# Antibody replacements against an HPF/RaiA family protein

The target, an HPF/RaiA family ribosome-associated protein from Pseudomonadota: MLIEVRTAGTTSGEQSFAEVKAEVHAALDQYGDRLRRIDVHLSDAAGRKSGHDDKSCMIEARRDGCEPIVVTHLDSTMEKAIHGAIHDLKRSVQSALGKEAARDQRRDHH

The starting antibody Fv: VH: QVQLQESGPGLVKPSETLSLTCTVSGFSESDYEDHWVRQAPGKGLEWLGVILSDGYTNYNTPFTSRLTISVDTSKNQFSLKLSSVTAADTAVYYCARTTLNMDSHWGQGTLVTVSS VL: EIVLTQSPDFQSVTPKEKVTITCRASQSVNSNLHWYQQKPDQSPKLLIKHADILESGIPSRFSGSGSGTDFTLTINSLEAEDAATYYCQQSKPNPFTFGQGTKLEIK

The site is mostly helical, presenting target H83, H87, K90, R91, Q94, S95 and K99, with H73 on a neighboring strand. Antibody residues are marked heavy or light, and all others belong to the target. Numbering is sequential along each chain.

All structures and binding effects here are computed rather than observed. Each variant is built on the baseline, the best design so far, and compared with it.

## 1. Light S31->V

Light S31, in CDR-L1, rests against target K99. Does light S31->V help, hurt or make no difference?

It is predicted to be neutral, so the baseline stays. Valine still touches K99, while light H50 loses its packing there and heavy Y56 gains contact with K80. The serine hydroxyl seems dispensable.

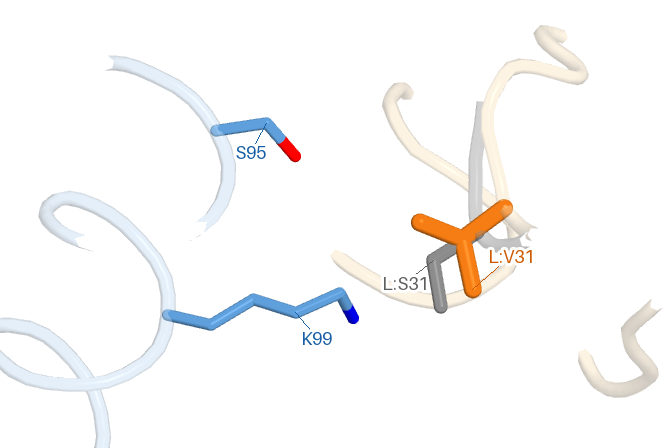
Light S31->V beside S95 and K99, with the old side chain gray, the new one orange and target residues blue. Dashes in these pictures mark polar contacts in a single prediction; some don't hold up in repeat predictions, and the text doesn't count them.

## 2. Heavy N58->Q

Heavy N58, in CDR-H2, grazes target H73. Suppose someone claims that heavy N58->Q makes a better binder. Do you agree?

Disagree: predicted binding is about equal, and asparagine stays. The longer glutamine hydrogen-bonds to H73, but heavy M102 leaves R91, perhaps offsetting that gain.

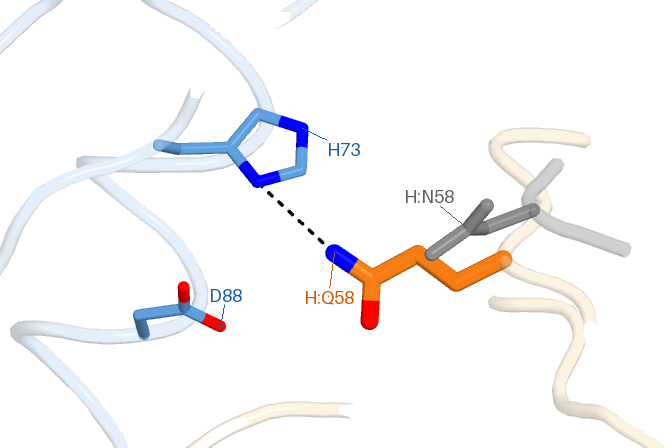
Heavy N58->Q with target H73 and D88.

## 3. Heavy D31->A

Heavy D31, in CDR-H1, forms a salt bridge with target K90. How does heavy D31->A compare with the baseline?

It is predicted to fall far short and is dropped. No reliable pose emerges, so its contacts are unknown. Alanine cannot pair with the lysine's charge, which is the likely cost.

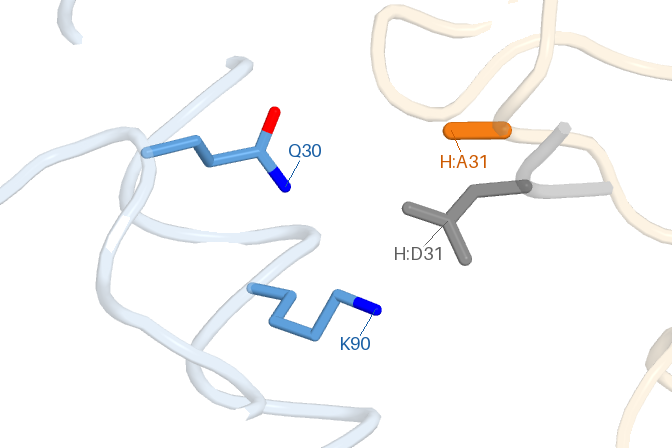
Heavy D31->A with target Q30 and K90.

## 4. Light F96->Y

Light F96, in CDR-L3, lies against target R91. If we introduce light F96->Y, does binding go down?

No, modelled binding holds steady, and the baseline stands. Tyrosine keeps the packing and adds a hydrogen bond to R91. Light P93 meets D88, while light H50 loses packing against K99. The shared ring probably matters more than the hydroxyl.

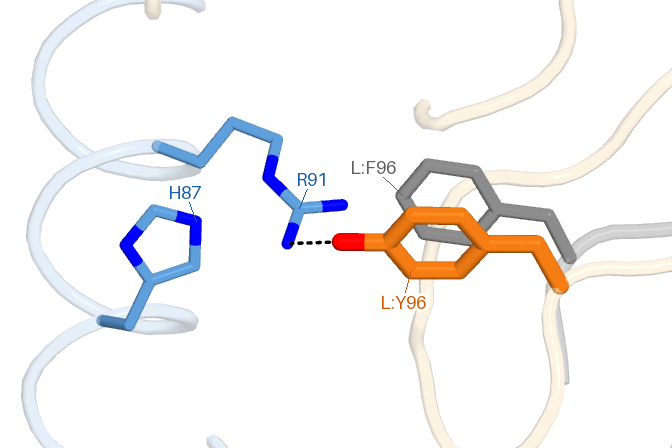
Light F96->Y with target H87 and R91.

## 5. Light P93->R

Light P93, in CDR-L3, has no lasting contact with the target. Does light P93->R leave affinity unchanged?

No, predicted affinity increases, and this becomes the baseline. Arginine only brushes T72, D88 and R91, while heavy Y56 settles against G84. Such faint contacts do not clearly explain the gain; removing proline may let the loop adjust.

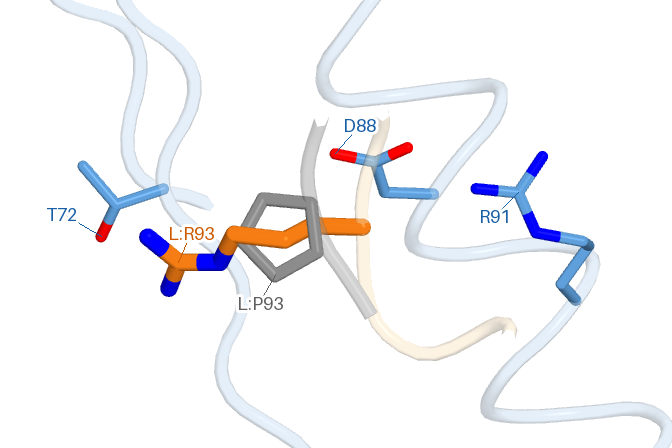
Light P93->R with target T72, D88 and R91.

## 6. Heavy L52->N

Heavy L52, in CDR-H2, sits against target H87. Would you rate heavy L52->N helpful, harmful or neutral?

It is predicted to be very harmful and is discarded. The complex cannot be modelled with confidence. A small polar amide probably cannot replace the nonpolar surface that leucine offers the histidine ring.

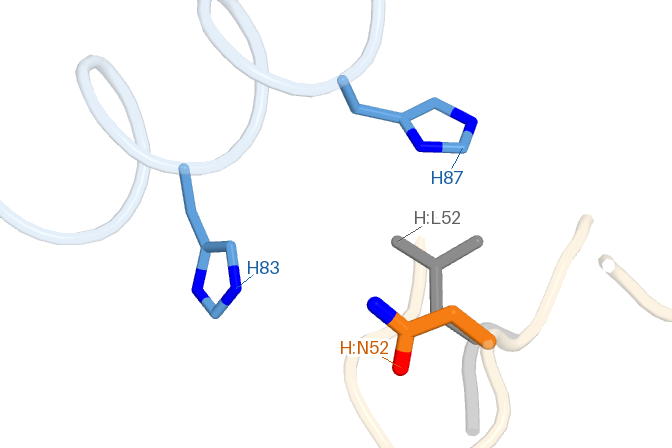
Heavy L52->N, laid onto the earlier design's pose, with target H83 and H87.

## 7. Heavy L52->Y

Again heavy L52 starts against target H87. The claim is that heavy L52->Y binds better than the baseline. Agree or disagree?

Agree: it is predicted to bind better and becomes the baseline. Tyrosine retains the H87 contact, although heavy N101 slips off Q94. A broad aromatic face plausibly covers histidine better than leucine does.

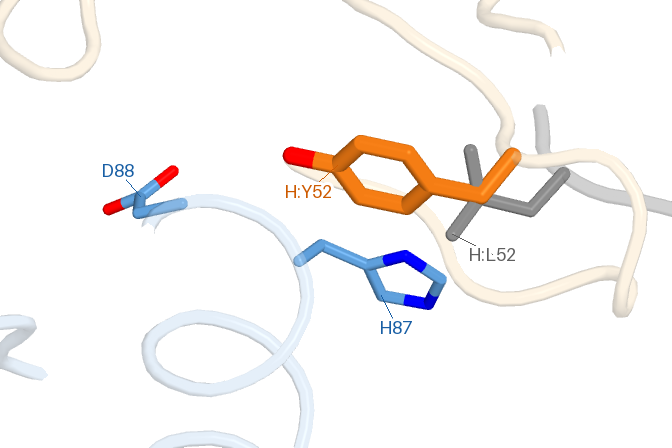
Heavy L52->Y with target H87 and D88.

## 8. Light R93->Q

Light R93 now just skims target T72. How would you evaluate light R93->Q against the baseline?

It probably matches the baseline in computed binding, so arginine stays. Glutamine makes no consistent contact, but heavy N101 packs against and hydrogen-bonds to Q94, and light N32 hydrogen-bonds to S95. The tie suggests that the earlier gain here owes more to losing proline than to adding charge.

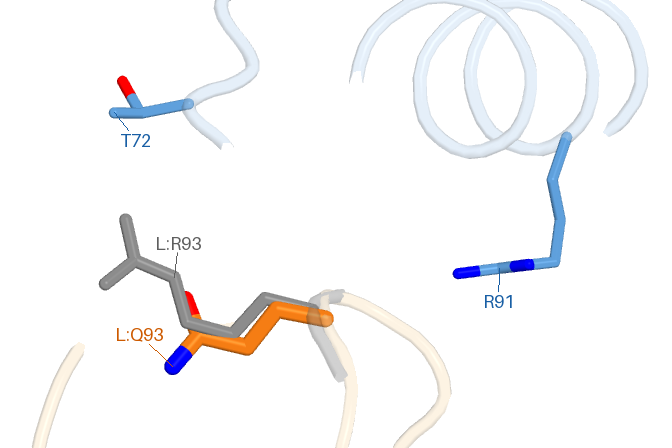
Light R93->Q with target T72 and R91.

## 9. Heavy Y52->K

Heavy Y52 leans on target H87. If we make heavy Y52->K, does binding fall?

Yes, predicted binding drops sharply, and tyrosine stays. Lysine finds no stable partner and the pose shifts. Heavy D54 and light H50 lose their hydrogen bonds to H87 and S95, respectively, and heavy M102 leaves R91. A flexible cation seems a poor substitute for a ring beside this basic helix.

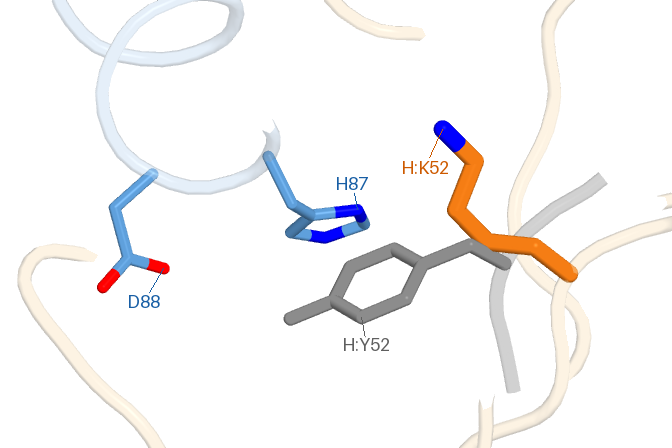
Heavy Y52->K with target H87 and D88.

## 10. Light F96->E

The ring of light F96 contacts target R91. Does light F96->E leave affinity intact?

No, predicted affinity drops, so phenylalanine is kept. Glutamate forms a salt bridge with R91, but the ring's packing is gone, as is that of heavy M102. With heavy E33 already pairing with R91, a second acid may be worth less than an aromatic surface.

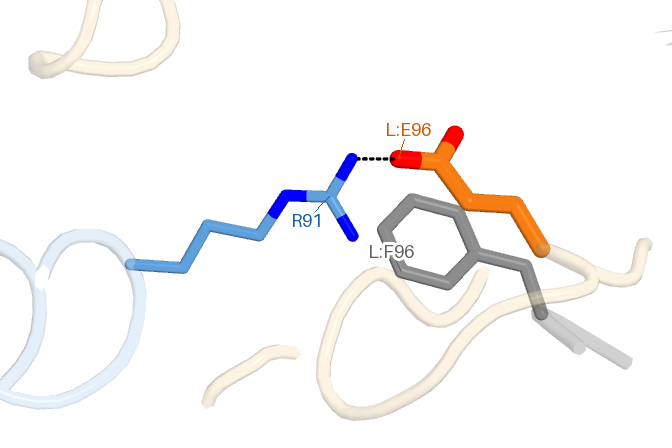
Light F96->E with target R91.

## 11. Heavy D54->L

In the baseline, heavy D54 of CDR-H2 hydrogen-bonds to target H87. Is heavy D54->L a help, a hindrance or neutral?

It is predicted to hurt greatly and is set aside. There is no trustworthy pose to inspect. Leucine offers neither a hydrogen-bond acceptor nor a negative charge, and either may help position this loop.

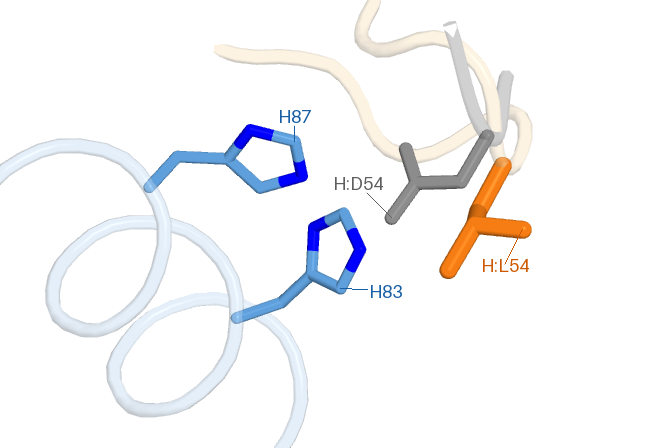
Heavy D54->L with target H83 and H87.

## 12. Light D52->I

Light D52, in CDR-L2, makes a salt bridge with target K99. Would you agree that light D52->I improves the binder?

Disagree: modelled binding is far worse, and aspartate stays. Isoleucine makes no sustained contact, and light H50 loses its backbone hydrogen bond to K99. The charge pair probably also holds that lysine in place for neighboring contacts.

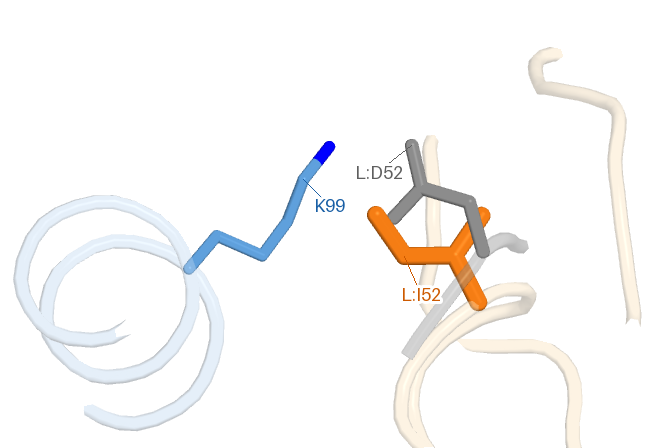
Light D52->I with target K99.

## 13. Heavy E33->Y

Heavy E33, in CDR-H1, forms a salt bridge with target R91. How does heavy E33->Y fare against the baseline?

It is expected to underperform, so glutamate remains. Tyrosine packs against H87 and R91, heavy Y56 gains a hydrogen bond to H73, and heavy M102 leaves R91. The added contacts apparently cannot repay the lost charge pair.

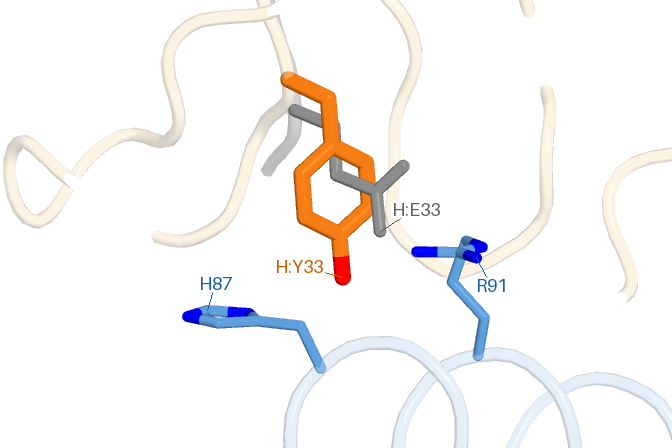
Heavy E33->Y with target H87 and R91.

## 14. Light S31->A

Light S31 still touches target K99. Does introducing light S31->A weaken binding?

No, predicted binding stays level, and the baseline is unchanged. Alanine keeps the K99 contact, and heavy N101 returns to Q94. As with valine, a small side chain seems sufficient.

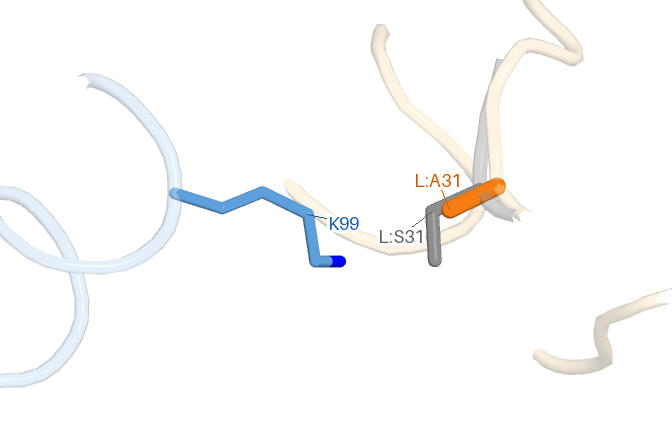
Light S31->A with target K99.

## 15. Light N32->L

Light N32, in CDR-L1, scarcely reaches target S95. Does light N32->L leave affinity where it is?

No, computed affinity rises, making this the baseline. Leucine nestles against R91, S92 and S95. Heavy N101 gains packing and a hydrogen bond with Q94, while heavy M102 leaves R91. Leucine probably fills space along the helix that asparagine leaves open.

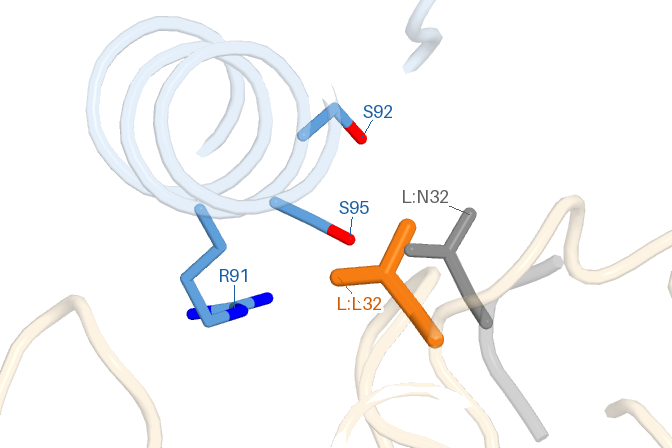
Light N32->L with target R91, S92 and S95.

## 16. Light L32->F

Light L32 spans target R91, S92 and S95. Does light L32->F help, hurt or change nothing?

It is predicted to hurt, so leucine stays. Phenylalanine keeps S92 and S95 but misses R91. Heavy L100 gains a backbone hydrogen bond to S95, while heavy N101 loses its hydrogen bond to Q94 and light H50 its packing against K99. The larger, rigid ring may fit this space less well.

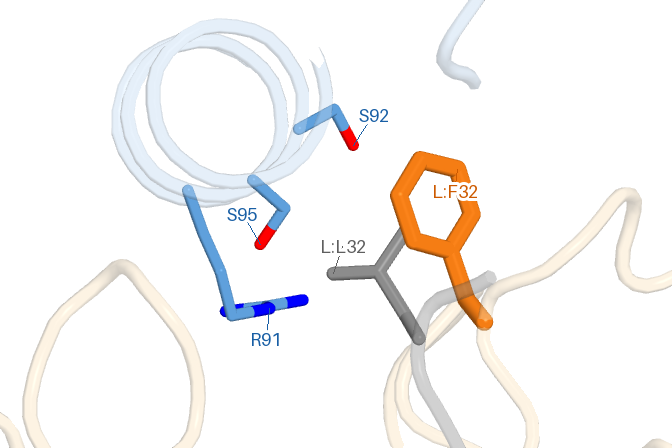
Light L32->F with target R91, S92 and S95.

## What this target wants

The best design is variant 15, which carries heavy L52->Y and light N32->L/P93->R and is predicted to bind far better than the start, with a confidently modelled interface.

Its sequence: VH: QVQLQESGPGLVKPSETLSLTCTVSGFSESDYEDHWVRQAPGKGLEWLGVIYSDGYTNYNTPFTSRLTISVDTSKNQFSLKLSSVTAADTAVYYCARTTLNMDSHWGQGTLVTVSS VL: EIVLTQSPDFQSVTPKEKVTITCRASQSVNSLLHWYQQKPDQSPKLLIKHADILESGIPSRFSGSGSGTDFTLTINSLEAEDAATYYCQQSKRNPFTFGQGTKLEIK

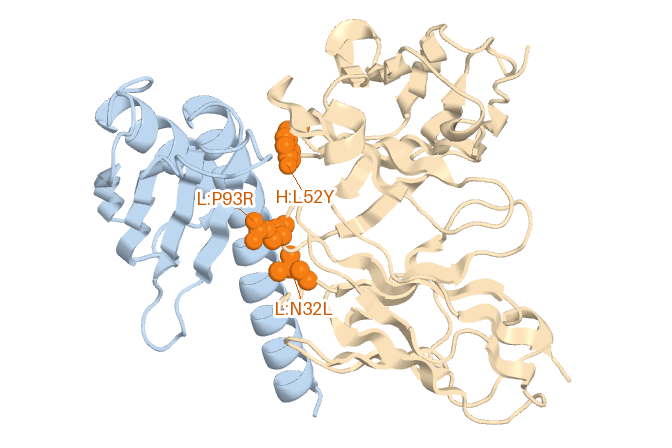
The whole final complex, with the target pale blue, the binder pale orange and side chains that differ from the start as orange spheres.

The predictions favor acids facing the target's basic residues: heavy D31 at K90, heavy E33 at R91 and light D52 at K99. Heavy D54 adds a hydrogen bond to H87. The uncharged replacement tried at each of these positions lowers predicted binding.

They also favor well-fitted packing among those polar contacts: tyrosine at heavy 52 against H87, phenylalanine or tyrosine at light 96 against R91, and leucine at light 32 across R91, S92 and S95. Light 93 does better with arginine than proline, and glutamine serves about as well as arginine. Light 31 tolerates serine, alanine or valine, and heavy 58 accepts either amide.

The predictions argue against asparagine or lysine at heavy 52, phenylalanine at light 32, and trading the ring at light 96 for glutamate, even though that trade creates a salt bridge.